The starting design is a 124-residue nanobody modelled against a Zitchvirus minor tail protein, possibly a single domain of it. Every structure and binding effect described here is computed rather than measured.

Target sequence: MMTPVTADEIAAFRKAGRGSELWWHAEYGAVPVRDPLPVGAVYLMPWDRAWFDQWGGDWSAAADQINGLLLAQGLIDDPDEADEAERIEP

Starting nanobody: QVQLQESGGGLVQAGGSLKLSCTASGLFLLFNAIGWFRQIARKKREFVASIYNFTGETNYLDSVKGRFIISRDDAKNTLYLQMNSLKPEDTAVYYCAAGFGNPGILTAEEATYWGQGTQVTVSS

The two are predicted to dock like this:
């Protein structure tokens, strides 16, 4: 339902290179693009080598940083609450 | 493309307090370091305070330690600078800045993104 950012999406962002920017869409996840995405996408950050370098290749940790902020801003659901909501509707 | 916006500046008497805010178009708090610089007329921008976002470690210009408090609010995507015990020498344009630089003290060269500045004037 809500799509947290994944380590694979961070790796794809790194590979996309300078000039790309990371956007997030609730259905499709994080997408590195050079042009603005369609309606419904949220701008996250520009591509920056120093940001990638700090993680030492640990893209899970990088995704966790982004997901923590998405959760704090209400853009993705708390996993416990999301599980309850899914189970209530048969 | 990140855009930073300061607010909260104004005129205040010496000994007073003021709280600055900074927001951004992206997830601003993803930078390694975020912080504040100030520019006193005709001088170089000087570092005031920073947060290293992974640890929450803060750094301050010596002359503001104990008077200024930097903080962040993740839910509001906002950086703050609480300025207490203000002195006339604190009069400056205050800039919010962000970068992926060294976690110690954010430098002007490491800061890639800047706000437009907000004027703080401390009268005696």
């Amino acid at each position: 339902m809500m799509t947290p950012v994944t380590a694979d999406e961070i790796a794809a962002f790194r590979k996309a290179g300078r000039g790309s920017e990371l956007w997030w869409h609730a259905e499709y996840g994080a997408v590195p693009v050079r042009d603005p995405l369609p309606v419904g996408a949220v701008y996250l950050m520009p591509w920056d080598r120093a940001w990638f370098d700090q993680w030492g290749g640990d893209w899970s940790a990088a995704a966790d940083q982004i997901n923590g902020l998405l959760l704090a801003q209400g853009l993705i659901d708390d996993p416990d609450e999301a599980d309850e909501a899914e189970r209530i509707e048969p | 493309q990140v855009q930073l916006q300061e607010s909260g500046g104004g005129l205040v008497q010496a000994g007073g307090s003021l709280k600055l805010s900074c927001t951004a178009s992206g997830l601003f708090l993803l930078f390694n370091a975020i912080g504040w610089f100030r520019q006193i007329a005709r001088k170089k921008r000087e570092f005031v305070a920073s947060i290293y976002n992974f640890t929450g470690e803060t750094n301050y210009l010596d002359s503001v330690k104990g008077r200024f408090i930097i903080s962040r609010d993740d839910a509001k995507n906002t950086l703050y600078l609480q300025m207490n015990s203000l002195k006339p020498e604190d009069t400056a344009v205050y800039y919010c800045a962000a970068g992926f630089g060294n976690p110690g003290i954010l430098t002007a060269e490491e800061a890639t993104y800047w706000g437009q500045g907000t004027q703080v004037t401390v009268s005696s």

Residues are numbered sequentially along each chain, not by an antibody scheme. In the nanobody's CDR1, Leu27 forms a backbone hydrogen bond with target strand residue Leu44 and packs against Leu44, Leu69 and Leu70. Binder Leu29 touches target Leu69, while binder Leu30 nestles among Met45, Gln65, Ile66 and Leu69 and hydrogen bonds through its backbone to Trp51. Binder Asn32 hydrogen bonds to target Gln54.

From CDR2, Phe54 rests on target Trp55 and Gln65. From CDR3, Phe100 lies against target Met45, Asp48, Ala50 and Trp51, and Tyr113 against Pro46. Framework residues Gln1, Val2 and Asp74 add further contacts. All mutations are in the binder, and each mutant is compared with the baseline, the best design up to that point.

The Tyr52→Asn/Phe54→Asn mutant is predicted to bind the target about as well as the baseline. In CDR2, Tyr52 only grazes target Gln54, and Asn52 keeps no steady contact. Asn54 gives up the packing on target Trp55 and Gln65 and just brushes Gln54, suggesting that the two aromatic rings are dispensable. The starting design remains the baseline.

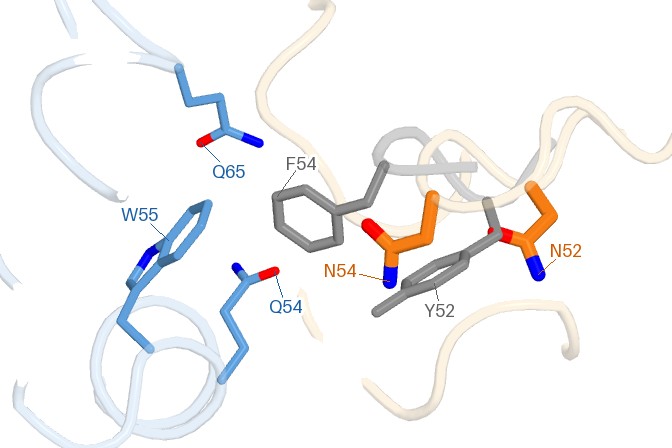
Tyr52→Asn/Phe54→Asn near target Gln54, Trp55 and Gln65, with old side chains in gray, new ones in orange and target residues in blue. Throughout, dashed lines are the polar contacts of just the one model drawn; the text counts only contacts that most of the models share.

With Tyr52→Asn/Phe54→Arg, predicted binding goes up. Asn52 again has no steady partner, Arg54 only skims target Gln65, and binder Leu27 picks up target Gln73. Since the preceding mutant also carries Asn52, the difference points to arginine. Its long polar side chain may suit the nearby glutamines, although such slight contact does not explain the gain. Both mutations enter the baseline.

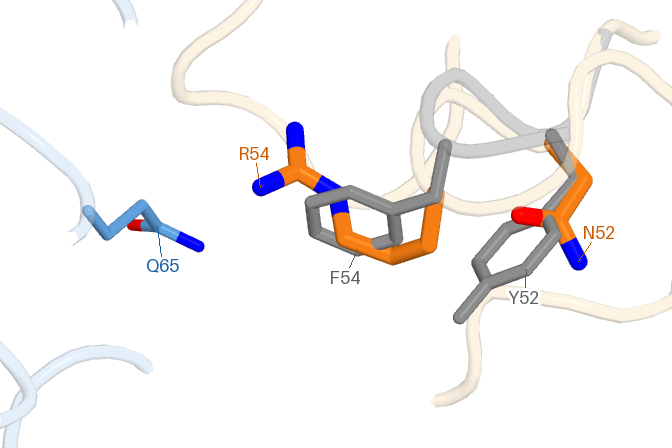
Tyr52→Asn/Phe54→Arg beside target Gln65, with the old binder laid onto the new pose.

The Tyr113→Trp variant underperforms the baseline in predicted binding. In the baseline, Tyr113 packs on target Pro46 and also hydrogen bonds to Asp48. Tryptophan keeps the packing but loses the bond, and CDR1 contacts shift, with binder Ser25 leaving target Tyr43 and Leu30 leaving Leu44. The larger ring probably cannot place a donor where the tyrosine hydroxyl sits. Tyr113 stays.

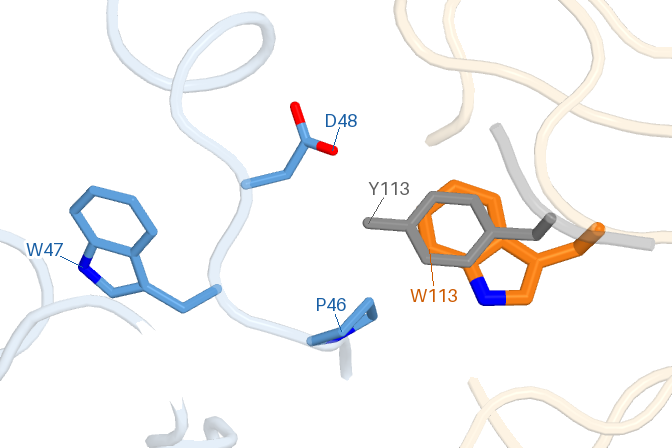
Tyr113→Trp with target Pro46, Trp47 and Asp48.

For binding to the target, Arg54→Tyr is computed to be harmful. A light touch on target Gln65 becomes a light touch on Gln54, while CDR1 again loses its Ser25 contact with target Tyr43 and its Leu30 contact with Leu44. The local contacts explain little, but arginine now ranks above both tyrosine and asparagine here, and it is retained.

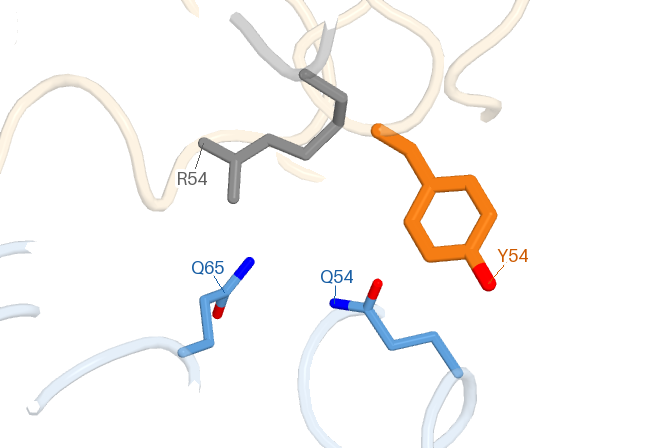
Arg54→Tyr with target Gln54 and Gln65.

Leu29→Asn/Asn32→Thr probably brings a loss in predicted affinity. Asn29 still lies against target Leu69, but sets a polar amide on that hydrophobic side chain. The shorter Thr32 hardly reaches target Gln54 and lacks the hydrogen bond made by Asn32. Either change could be responsible, and neither is kept.

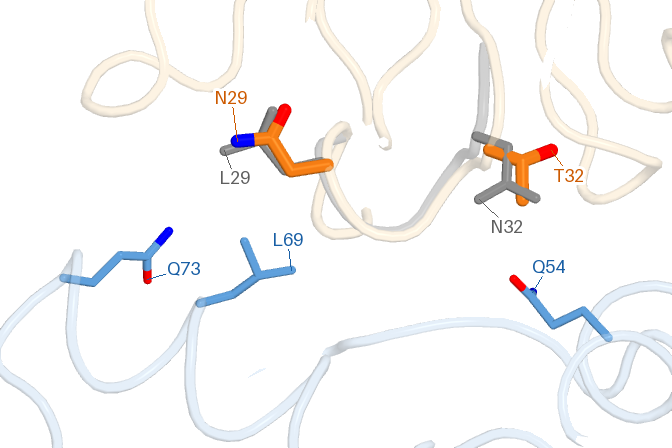
Leu29→Asn/Asn32→Thr with target Gln54, Leu69 and Gln73.

Relative to the baseline, Tyr113→His makes the nanobody a poorer predicted binder. The mutant cannot be placed reliably on the target, so its contacts are unknown. The smaller, more polar ring may be unable to cover target Pro46 and reach Asp48 as tyrosine does. The baseline is unchanged.

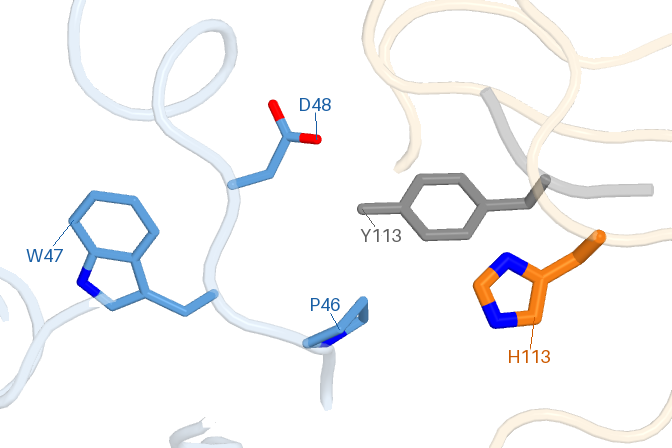
Tyr113→His with target Pro46, Trp47 and Asp48.

The Phe100→Trp/Tyr113→Phe mutant is expected to bind less avidly than the baseline. Trp100 preserves the packing on target Met45, Asp48, Ala50 and Trp51 and adds a hydrogen bond to Asp48. Phe113, lacking the hydroxyl, holds neither Asp48 nor Pro46. That loss may outweigh the new bond, but the pair does not show how Trp100 would fare alone. Both are discarded.

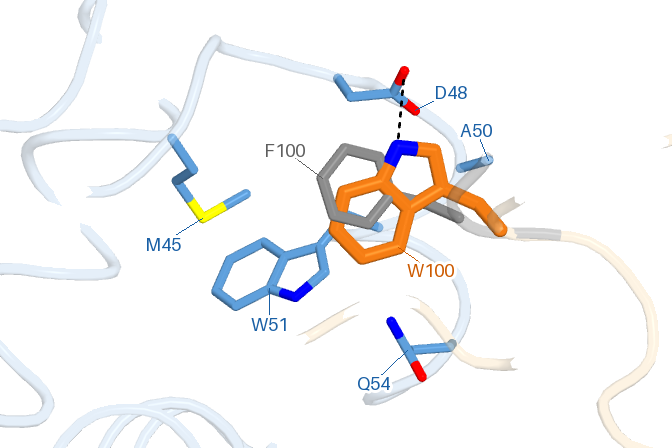
Phe100→Trp with target Met45, Asp48, Ala50, Trp51 and Gln54.

When Leu27→Trp/Phe100→Leu is introduced, predicted binding goes down, and no dependable pose emerges. A bulky indole at position 27 could disturb the backbone pairing with target Leu44, while leucine at position 100 offers less surface to target Met45 and Trp51. The effects cannot be separated, and the original residues stay.

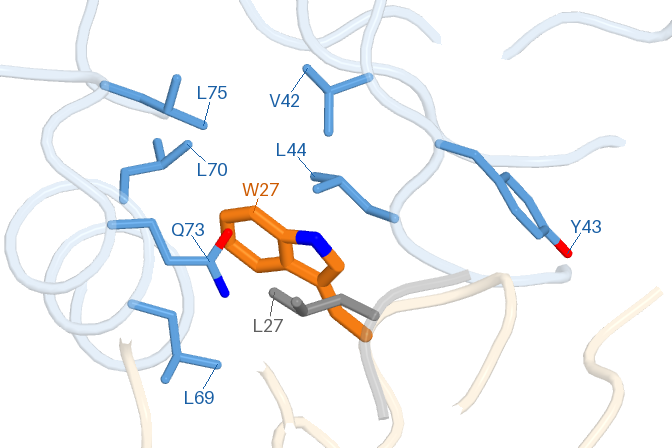
Leu27→Trp among target residues including Leu44, Leu69, Leu70 and Gln73.

The Leu29→Phe/Tyr113→Gly variant falls short of the baseline in modelled binding, and its position on the target is uncertain. Glycine removes the side chain that engages target Pro46 and Asp48, and phenylalanine adds bulk beside target Leu69. The other results at position 113 make glycine a plausible cause, without clearing Phe29. Neither is adopted.

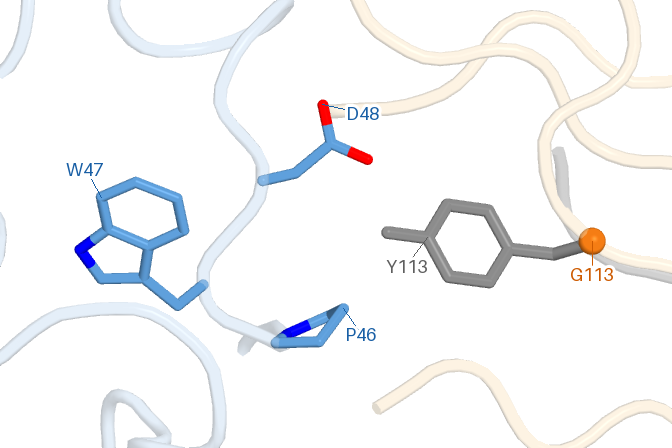
Tyr113→Gly near target Pro46, Trp47 and Asp48, with the variant laid onto the earlier design's pose.

Leu29→Gly is predicted to benefit binding. Position 29 trades side-chain packing on target Leu69 for a backbone hydrogen bond to Gln65. Binder Leu27 and Asp74 now cover Leu69, and Leu30 regains its backbone bond to target Trp51. Some packing is lost, between binder Leu27 and target Gln73, Phe100 and Ala50, and Tyr113 and Pro46. Glycine's small size and flexibility probably let CDR1 settle against the helices in a way that larger residues hinder. Gly29 joins the baseline.

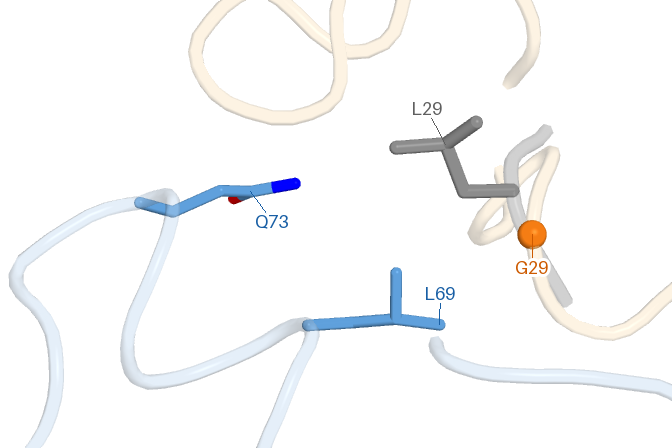
Leu29→Gly with target Leu69 and Gln73.

Leu27→Gly/Leu30→Tyr likely causes a large loss in predicted affinity, leaving no credible pose. In the baseline, these leucines together cover target Leu44, Met45, Gln65, Ile66 and Leu69, a mostly hydrophobic surface between strand and helix. Glycine would leave part of it bare, and tyrosine may be too large for the space Leu30 fills. Their shares of the loss are unknown, and both leucines remain.

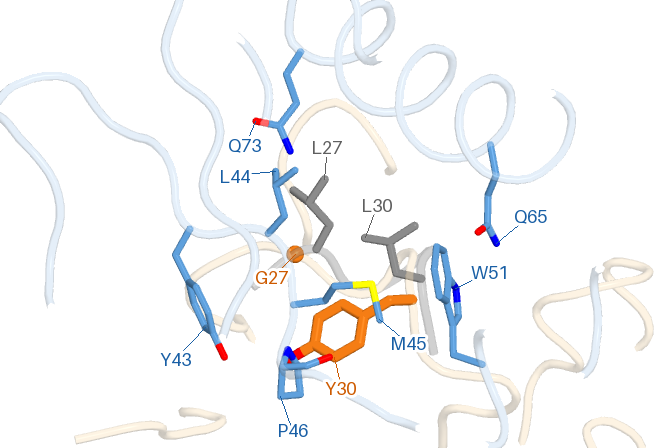
Leu27→Gly/Leu30→Tyr near target Leu44, Met45, Trp51 and Gln65, with the variant laid onto the earlier design's pose.

Compared with the baseline, Gly26→Ser/Pro103→Gly yields a better predicted binder. In CDR1, Gly26 only grazes target Tyr43 and Leu44, whereas Ser26 packs against Tyr43. Position 103 in CDR3 has no steady target contact before or after. Serine offers the visible explanation, but glycine could help indirectly by relaxing CDR3, so neither can take sole credit. Both are carried forward.

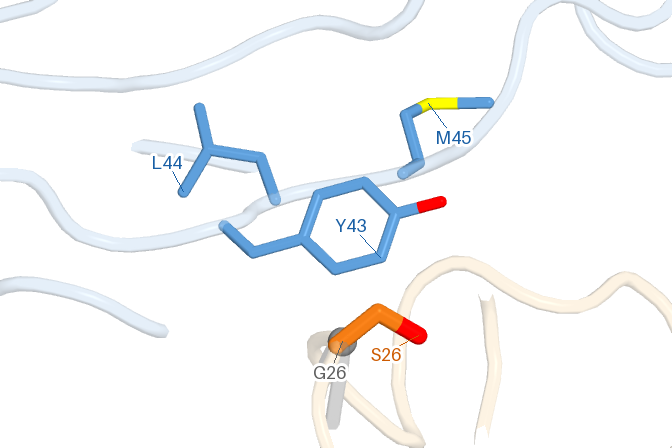
Gly26→Ser with target Tyr43, Leu44 and Met45.

The Ser26→Arg mutant is predicted to bind far less avidly than the baseline, and it has no well-defined pose. Ser26 sits against target Tyr43, immediately beside the backbone pairing of binder Leu27 with target Leu44. A long, charged side chain probably does not fit so close to the strand. Serine is kept.

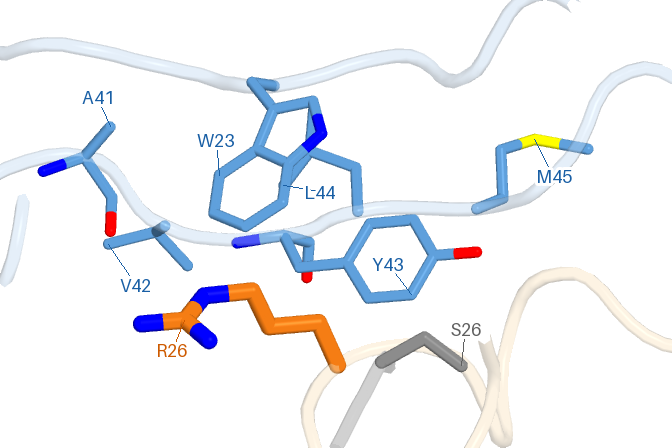
Ser26→Arg near target Trp23, Val42, Tyr43 and Leu44, with the variant laid onto the earlier design's pose.

With Phe28→Ile/Glu57→Asp, predicted binding stays about level. Neither position 28 in CDR1 nor position 57 in CDR2 touches the target steadily, before or after. The mutations also preserve hydrophobic character and negative charge, respectively, which is consistent with the lack of effect. The baseline stands.

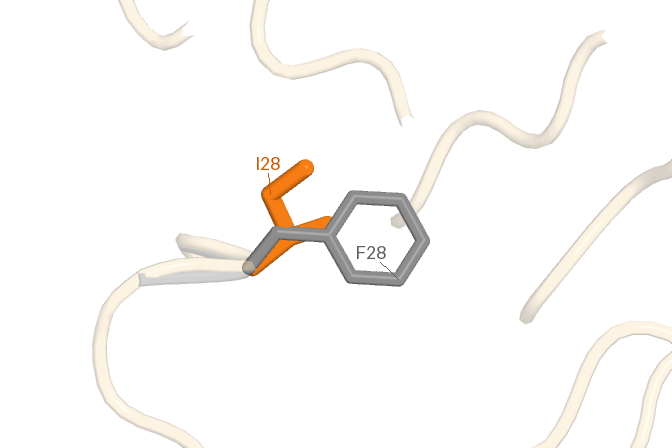
Phe28→Ile, with no target residue close enough to be drawn.

The Ser26→His/Tyr113→Phe variant trails the baseline by a wide margin in computed binding and cannot be positioned with confidence. Histidine puts a ring where serine meets target Tyr43, and phenylalanine removes the hydroxyl from the residue resting on target Pro46. Crowding at position 26 would match the arginine result, but Phe113 also appears in an earlier unfavorable pair. Neither is retained.

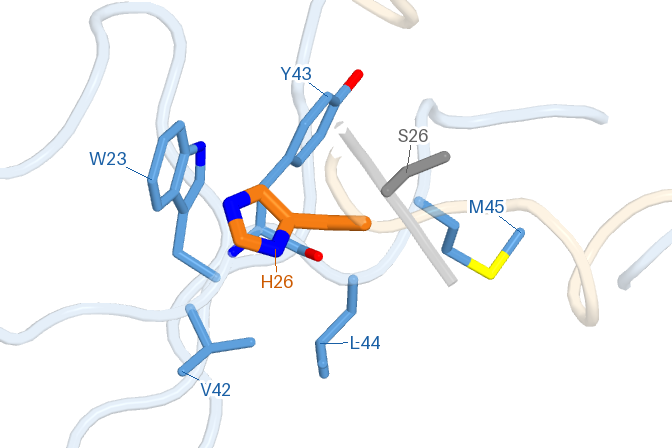
Ser26→His near target Trp23, Tyr43 and Leu44, with the variant laid onto the earlier design's pose.

Ser26→Tyr/Arg54→Asn is predicted to be very harmful to binding, again without a trustworthy pose. Tyrosine is another large residue beside target Tyr43. In the current baseline, binder Arg54 both packs against and hydrogen bonds to target Gln54, which the shorter asparagine may struggle to do. Both changes may contribute, and both are dropped.

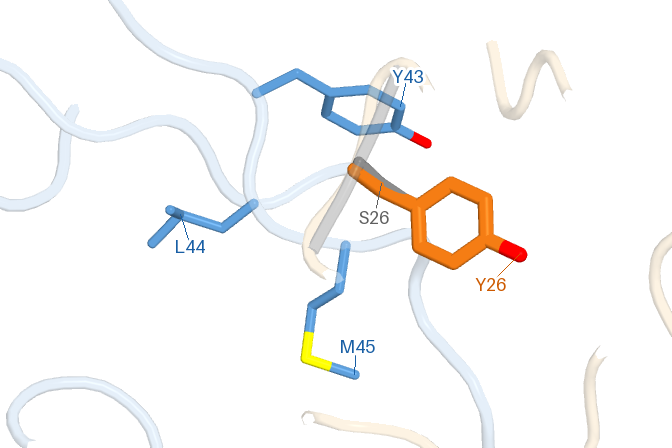
Ser26→Tyr with target Tyr43, Leu44 and Met45.

Phe100→Met appears to cause a large loss in predicted affinity. Phe100 spans target Met45, Pro46, Asp48 and Trp51, whereas methionine keeps only Asp48 and Trp51. Binder Val2 also loses its contact with target Tyr43. This single mutation suggests that hydrophobicity alone is insufficient, and that a broad, rigid ring fills the site better than a flexible chain. Phe100 stays.

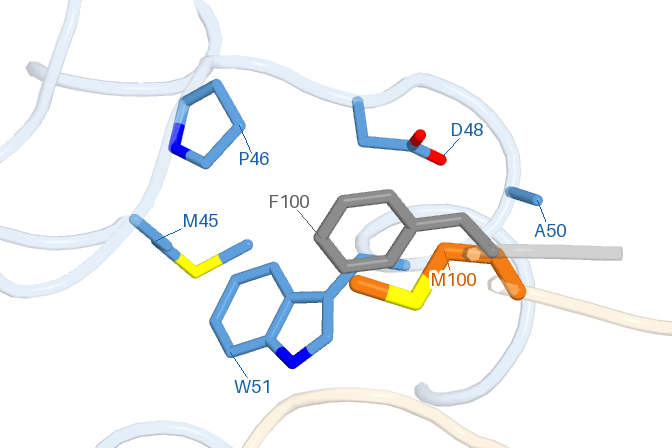
Phe100→Met with target Met45, Pro46, Asp48, Ala50 and Trp51.

Relative to the baseline, Gly101→Ser gives a roughly equivalent predicted binder. Although it neighbors Phe100 in CDR3, position 101 makes no steady target contact as either residue. A small side chain seems to be tolerated without adding anything, and the mutation is not taken up.

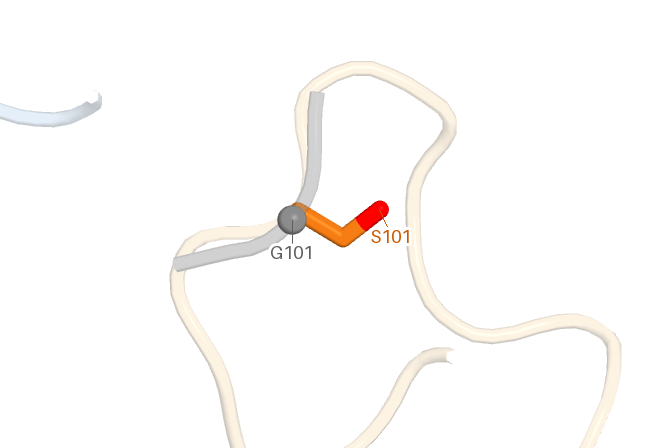
Gly101→Ser, with no target residue near enough to be shown.

The best design overall carries Gly26→Ser/Leu29→Gly/Tyr52→Asn/Phe54→Arg/Pro103→Gly. It is predicted to bind far better than the starting nanobody, and its interface is modelled with confidence.

Final nanobody: QVQLQESGGGLVQAGGSLKLSCTASSLFGLFNAIGWFRQIARKKREFVASINNRTGETNYLDSVKGRFIISRDDAKNTLYLQMNSLKPEDTAVYYCAAGFGNGGILTAEEATYWGQGTQVTVSS

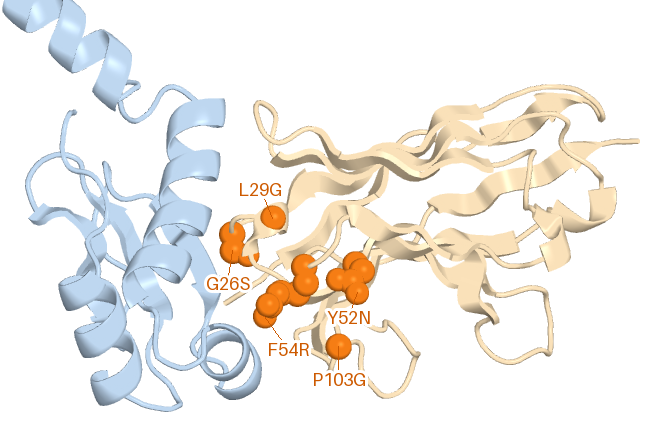
The whole final complex, with the target in pale blue, the binder in pale orange and the side chains that differ from the start as orange spheres.

The predictions favor a binder whose CDR1 fits closely between the target's Tyr43–Pro46 strand and its Gln65–Leu69 helix. Leucines at binder positions 27 and 30 cover the hydrophobic surface there and make backbone hydrogen bonds to target Leu44 and Trp51. Their neighbors do best when small, with serine at 26 against target Tyr43 and glycine at 29 bonding to Gln65. In CDR3, the models favor phenylalanine at 100 across target Met45, Pro46, Asp48 and Trp51, and tyrosine at 113 on Pro46. Target Gln54 is served by polar side chains, binder Asn32 and Arg54.

The predictions disfavor bulky residues at binder position 26, a flexible chain in place of Phe100, tyrosine in place of Arg54, and every tested replacement of Tyr113. Changes to Leu27, Leu30 and Asn32 also warrant caution, though they are tested only in pairs. The mild substitutions at positions 28, 57 and 101, which make no steady target contact, leave predicted binding essentially unchanged.